# Shaping a minibinder for a Myxococcales DUF4351 protein

The target is a DUF4351 domain-containing protein from a Myxococcales bacterium, or possibly one domain of it.

Target sequence: MLAETLGNILDERHEKGREEGLQEGEARGIAKGREEGREEGEARGIAKGREEGLLKGLQKGEARGIAKGRVEGALSSLLKLVEMKFGTIGEADKERLAQLDSDQVTRALSRILTANTLADIF

The starting design is a 94-residue minibinder: SKKKITLDLLDEFAKNFFGGVDDEDDKKLKKMYKEVRKIIENATDKSPEEVFEEIKKATKKHGLDDDDDIDPDTKIFLAFINALFKLLFYLKNN

The target's site is helical and mixes nonpolar residues, including Val71, Ala74, Met84, Leu109 and Leu113, with the positively charged Arg70, Lys80 and Lys85. The binder faces it mainly through helices 1 and 4. All structures and changes in binding described here are predictions rather than measurements. Each round edits the current lead, the best binder so far.

## Around the target's Arg70 and Lys80

What does D73Q do, given that the binder's Asp73 rests against the target's Arg70 in a salt bridge? The design ranks about the same, and the starting design remains the current lead. In a shifted pose, Gln73 touches the target's Ala67 and Arg70, suggesting that the charge pair is dispensable.

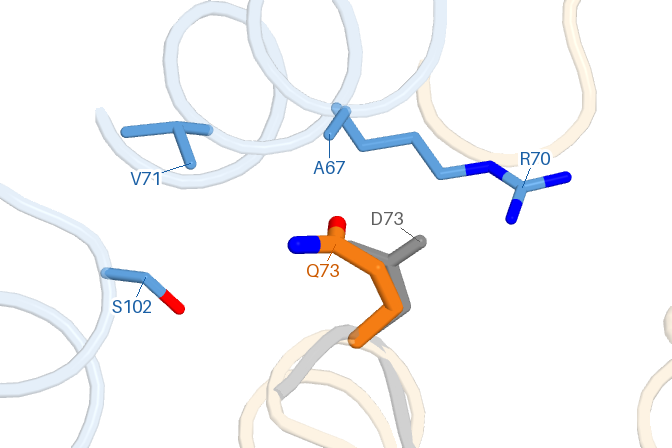
D73Q near the target's Ala67, Arg70 and Val71, with the old side chain gray, the new one orange and target residues blue. The close-ups each come from a single predicted structure, whose polar contacts are dashed; some don't hold up in repeat predictions, and the text doesn't count them.

How does E12Y+D73E+A83E fare? The binder's Glu12 and Asp73 form salt bridges with the target's Lys80 and Arg70, while Ala83 grazes the target's Leu81, Leu109 and Leu113. The variant ranks far worse and has no reliable pose. Losing a salt bridge and placing charge among leucines are both plausible causes.

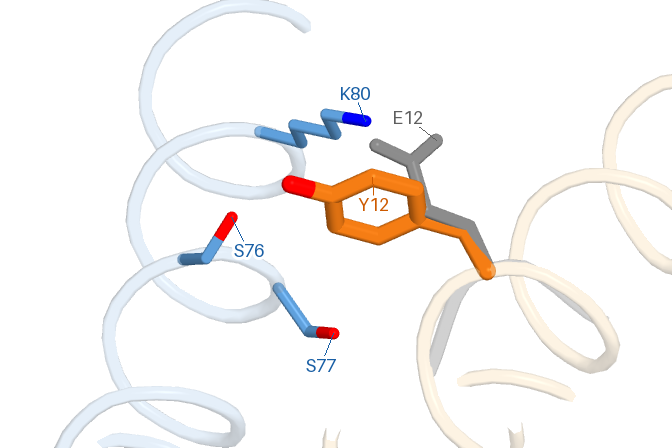
E12Y laid onto the earlier pose, beside the target's Ser77 and Lys80.

What follows from F17E+A79L+L91F? The binder's Phe17 leans on the target's Arg70, Ala79 meets its Thr106 and Leu109, and Leu91 just reaches its Met84. The ranking hardly moves, so the edits are dropped. The pose shifts: Glu17 hydrogen-bonds to the target's Ala74 backbone, Leu79 adds the target's Ser110, and Phe91 finds no lasting partner. Gains and losses elsewhere may cancel.

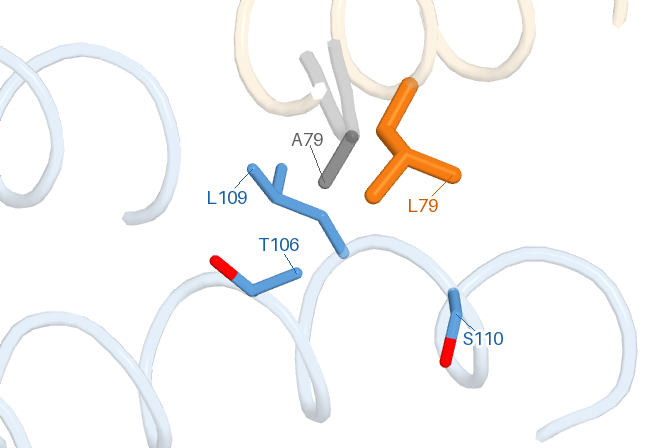
A79L beside the target's Thr106, Leu109 and Ser110.

Where does N16R+D73Y+A83M land? The binder's Asn16 touches the target's Gly73, Asp73 pairs with its Arg70, and Ala83 lies near its leucines. This round comes out about level, leaving the current lead unchanged. As the pose shifts, Arg16 adds the target's Ser76, Tyr73 touches Arg70 without a salt bridge, and Met83 reaches the target's Leu81 and Leu113. Lost packing along binder helix 1 may offset these additions.

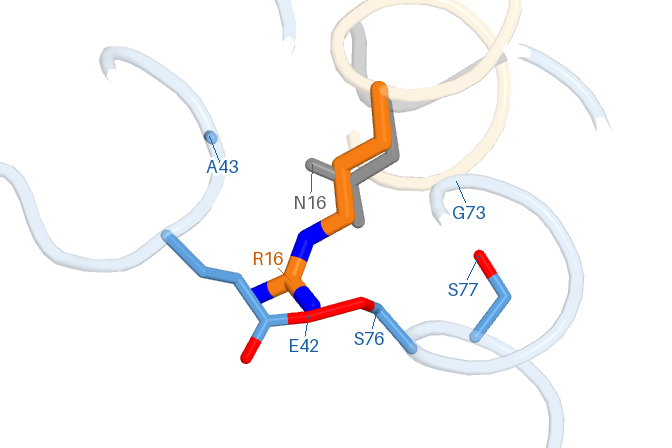
N16R near the target's Gly73 and Ser76, with the old binder laid onto the new pose.

What about D73S+I76L, which replaces the same binder aspartate and an isoleucine touching the target's Ser102? The pair ranks better and becomes the current lead. The binder repositions, with Ser73 only brushing Arg70 and Leu76 nestling among the target's Val71, Ala74, Val105 and Thr106. Leucine branches farther from the backbone than isoleucine and may fit this largely nonpolar patch better, though this round cannot separate the edits.

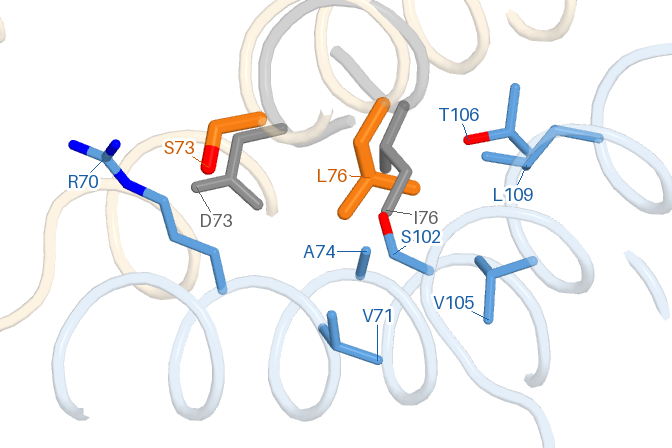
D73S+I76L among the target's Arg70, Val71, Ala74, Val105 and Thr106.

How does D26T affect a binder whose Asp26, on helix 2, forms a salt bridge with the target's Arg70? It ranks better, and the edit is kept. Thr26 hydrogen-bonds to Arg70 instead, while the binder's Tyr90 loses contact with the target's Leu113. A neutral hydroxyl may satisfy the arginine at a lower cost in shedding water than a carboxylate.

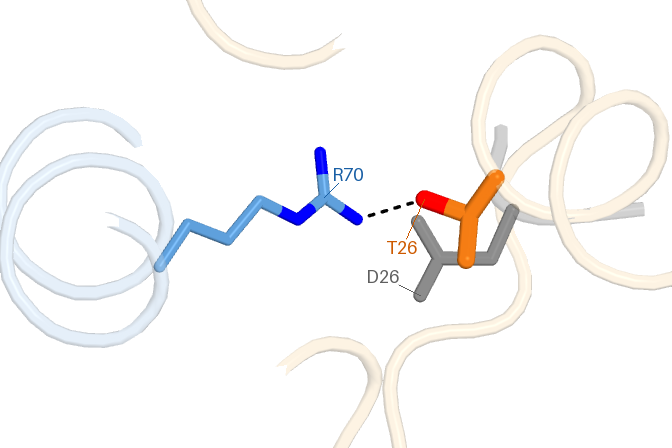
D26T beside the target's Arg70.

## Helix 4 and the target's leucines

What comes of F13L+P72E+K86H? The binder's Phe13 covers the target's Ala74 and Ser77, Pro72 skims its Ser102, and Lys86 lies against its Leu113. The result ranks worse and is set aside. His86 still touches Leu113, but Leu13 has no steady contact and Glu72 sits near the target's Asp103. Lost aromatic packing and repulsion between negative charges could each contribute.

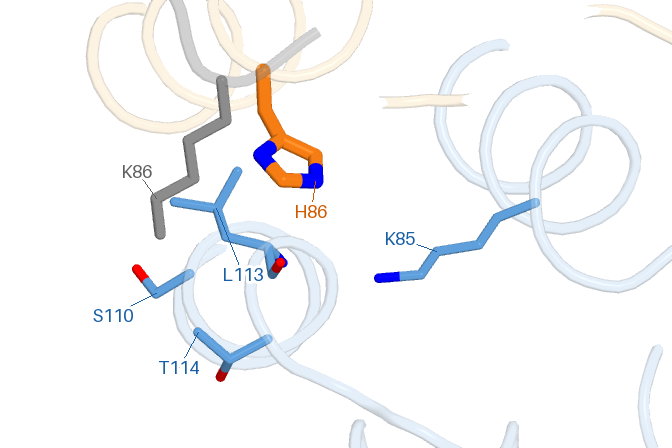
K86H near the target's Ser110, Leu113 and Thr114.

How does L29M+K86R+L88Y compare? Of the three binder residues replaced, only Lys86 steadily touches the target, at Leu113. This design ranks better, and all three edits carry forward. Arg86 keeps that contact, Met29 on helix 2 grazes the target's Arg70, and Tyr88 has no consistent target partner. The binder's Leu87 gains the target's Met84, but such modest changes do not clearly explain the result.

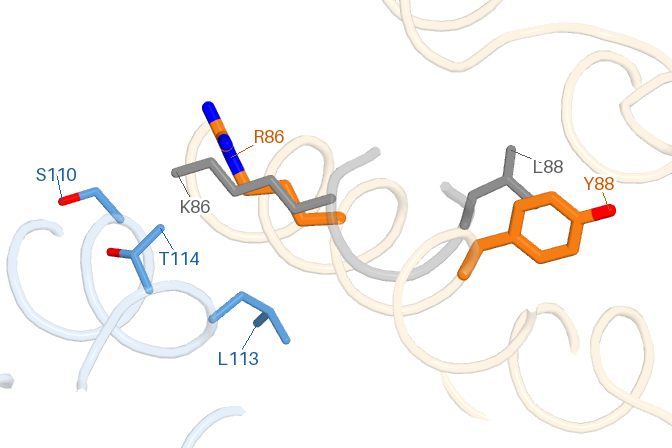
K86R+L88Y with the target's Ser110, Leu113 and Thr114.

What happens with F17Y+F18Y+A83Y? The binder's Phe17 now lies on the target's Arg70 and Ala74, with a backbone hydrogen bond to Arg70. Phe18 only skims that arginine, and Ala83 the target's leucines and Ile112. The design ranks far worse, and no trustworthy pose emerges. Tyrosine may be too bulky at position 83, although the two other added hydroxyls could also matter.

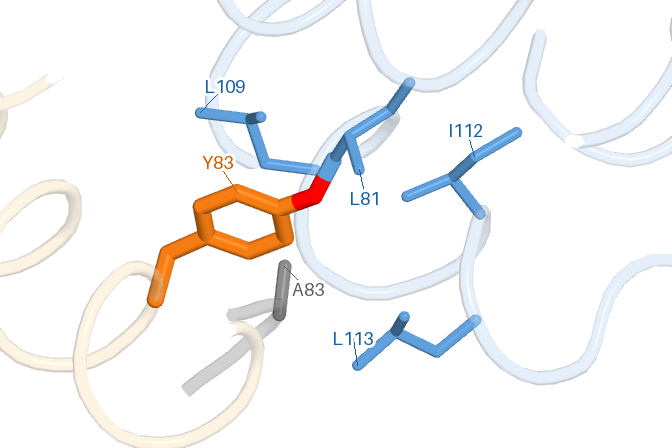
A83Y among the target's Leu81, Leu109, Ile112 and Leu113.

What is the effect of L76I+A83E+Y90F? The binder's Leu76 contacts the target's Arg70, Val71, Ala74, Val105 and Thr106, Ala83 remains near its leucines, and Tyr90 again touches its Leu113. The combination ranks worse. Ile76 touches only the target's Ser102, while Phe90 retains Leu113. Glu83 meets the target's Leu109 and Ile112 and hydrogen-bonds to the Leu113 backbone, probably too little to repay lost packing and a charge in oily surroundings.

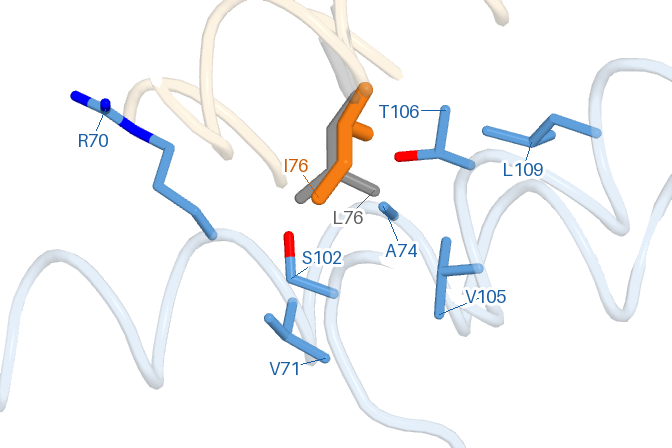
L76I near the target's Val71, Ala74, Ser102 and Val105.

## The surface around the target's Arg70 and Val71

What does S73D do, now that the binder's Ser73 both touches and hydrogen-bonds to the target's Arg70? Restoring aspartate ranks worse, so serine stays. The salt bridge returns, yet this isolated edit shows that serine is favored in the current lead. Since glutamine brings no gain earlier, small size may matter alongside neutrality.

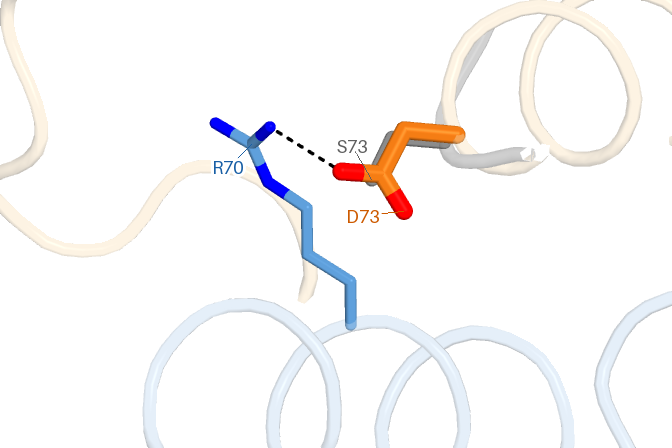
S73D beside the target's Arg70.

How does helix 4 respond to L76I+F80V+R86F? The binder's Leu76 occupies the target's Val71 patch, Phe80 spans its Ser77 and Leu109, and Arg86 rests on its Leu113. The variant ranks far worse. Ile76 reaches only the target's Val71 and Ser102, Val80 loses Ser77, and Phe86 keeps Leu113. The binder's Phe13 and Phe17 also leave the target's Ala74, suggesting looser packing across both helices.

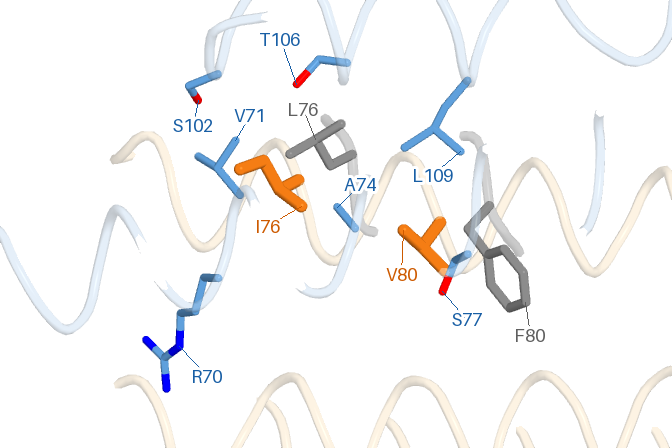
L76I+F80V with the target's Val71, Ala74, Ser77, Ser102 and Leu109.

Where does F17L+L76F+Y90F place? The binder's Phe17 and Leu76 share the target's Arg70 and Ala74, and Tyr90 touches its Leu113. Against the current lead, it ranks far worse. No dependable pose is found, so crowding by a ring at position 76 is only one possible explanation.

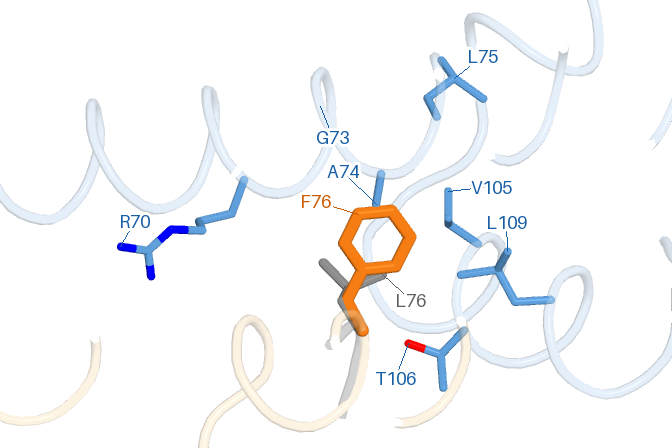
L76F laid onto the earlier pose, near the target's Ala74, Val105 and Thr106.

And F17Y+F18Q+L76T, which replaces the same binder Phe17 and Leu76 along with Phe18, on the fringe of the target's Arg70? This also ranks far worse, and the current lead stands. The binder cannot be placed with confidence. All three edits add polarity, which may undermine nonpolar packing at the interface or within the binder.

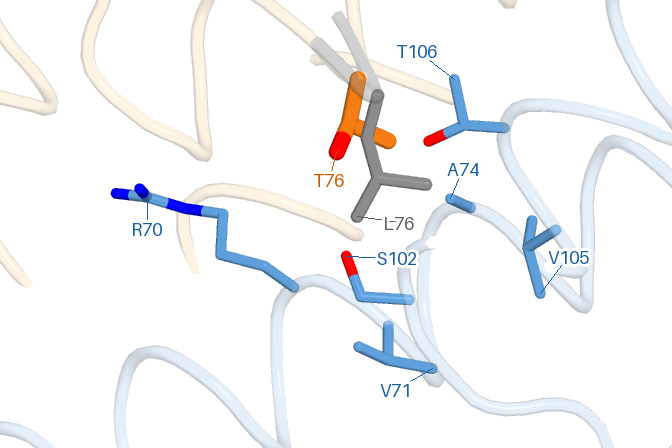
L76T laid onto the earlier pose, near the target's Val71, Ala74 and Val105.

## Along helix 4, from the target's Met84 to its Val71

What results from F18L+L87A+Y90W? The binder's Phe18 grazes the target's Arg70, Leu87 touches its Met84 and Leu113, and Tyr90 touches Leu113 alone. The design ranks better and becomes the current lead. Trp90 spans the target's Met84, Lys85 and Leu113, Ala87 retains Leu113, and Leu18 stays peripheral. The binder's Ala83 and Leu91 settle against the target's Leu109 and Met84, respectively. Shrinking residue 87 may make room for the broad tryptophan one turn away, though no edit is tested alone.

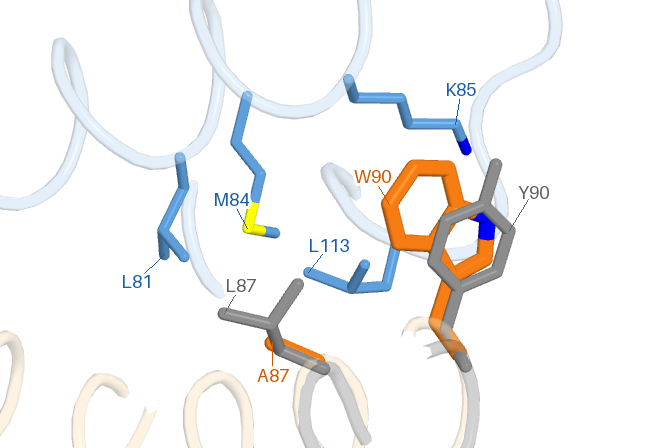
L87A+Y90W beside the target's Leu81, Met84, Lys85 and Leu113.

How does L18A+L76Y fare, with the binder's Leu18 brushing the target's Arg70 and Leu76 seated among its Val71, Ala74, Val105 and Thr106? It ranks far worse and is discarded. There is no reliable pose to inspect, but tyrosine may overfill the patch, and alanine could weaken the binder's own packing.

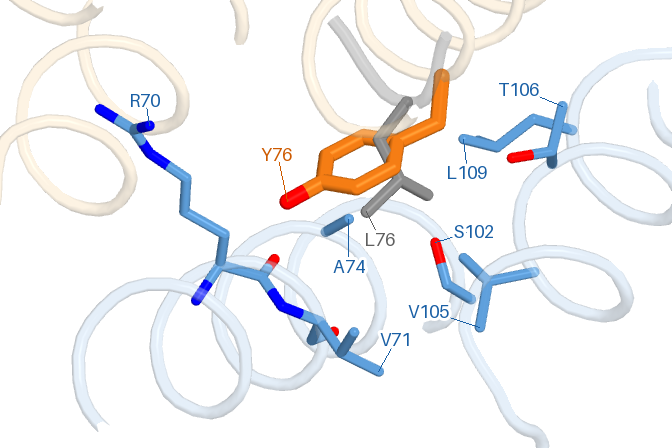
L76Y laid onto the earlier pose, near the target's Val71, Ala74 and Val105.

## The whole interface

The best design overall carries F18L+D26T+L29M+D73S+I76L+K86R+L87A+L88Y+Y90W. It ranks far better than the start, and its interface is predicted with confidence.

Final sequence: SKKKITLDLLDEFAKNFLGGVDDEDTKKMKKMYKEVRKIIENATDKSPEEVFEEIKKATKKHGLDDDDDIDPSTKLFLAFINALFRAYFWLKNN

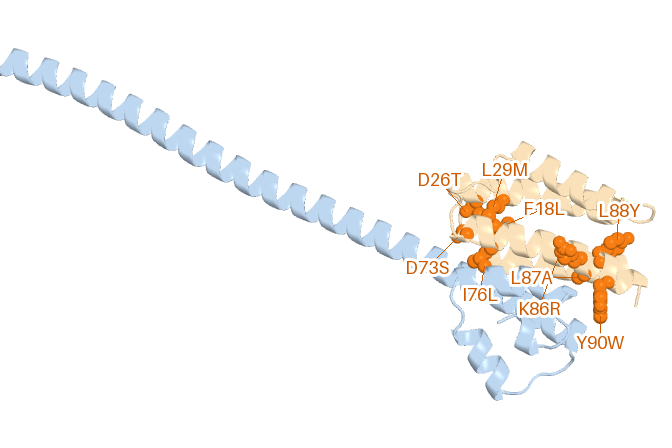
The final complex, with the target pale blue, the binder pale orange and side chains that differ from the start as orange spheres.

The predictions favor a largely nonpolar face on binder helix 4. Leu76 fits the target's Val71 patch, while Ala79, Phe80 and Ala83 gather around its Leu109. Arg86, a small Ala87 and a broad Trp90 meet the target's Leu113, with Trp90 and Leu91 covering its Met84. On binder helix 1, aromatic Phe13 and Phe17 cover the target's Ala74, and acidic Glu12 pairs with its Lys80. Near the target's Arg70, single edits favor the small hydroxyl side chains of Thr26 and Ser73 over aspartate, despite the salt bridges given up.

The predictions disfavor isoleucine, threonine or a ring at binder position 76, glutamate or tyrosine at 83, smaller side chains at 13 and 80, and an acid near the target's Asp103. Each of these cautions comes from combined edits, with the pattern at position 76 recurring most often.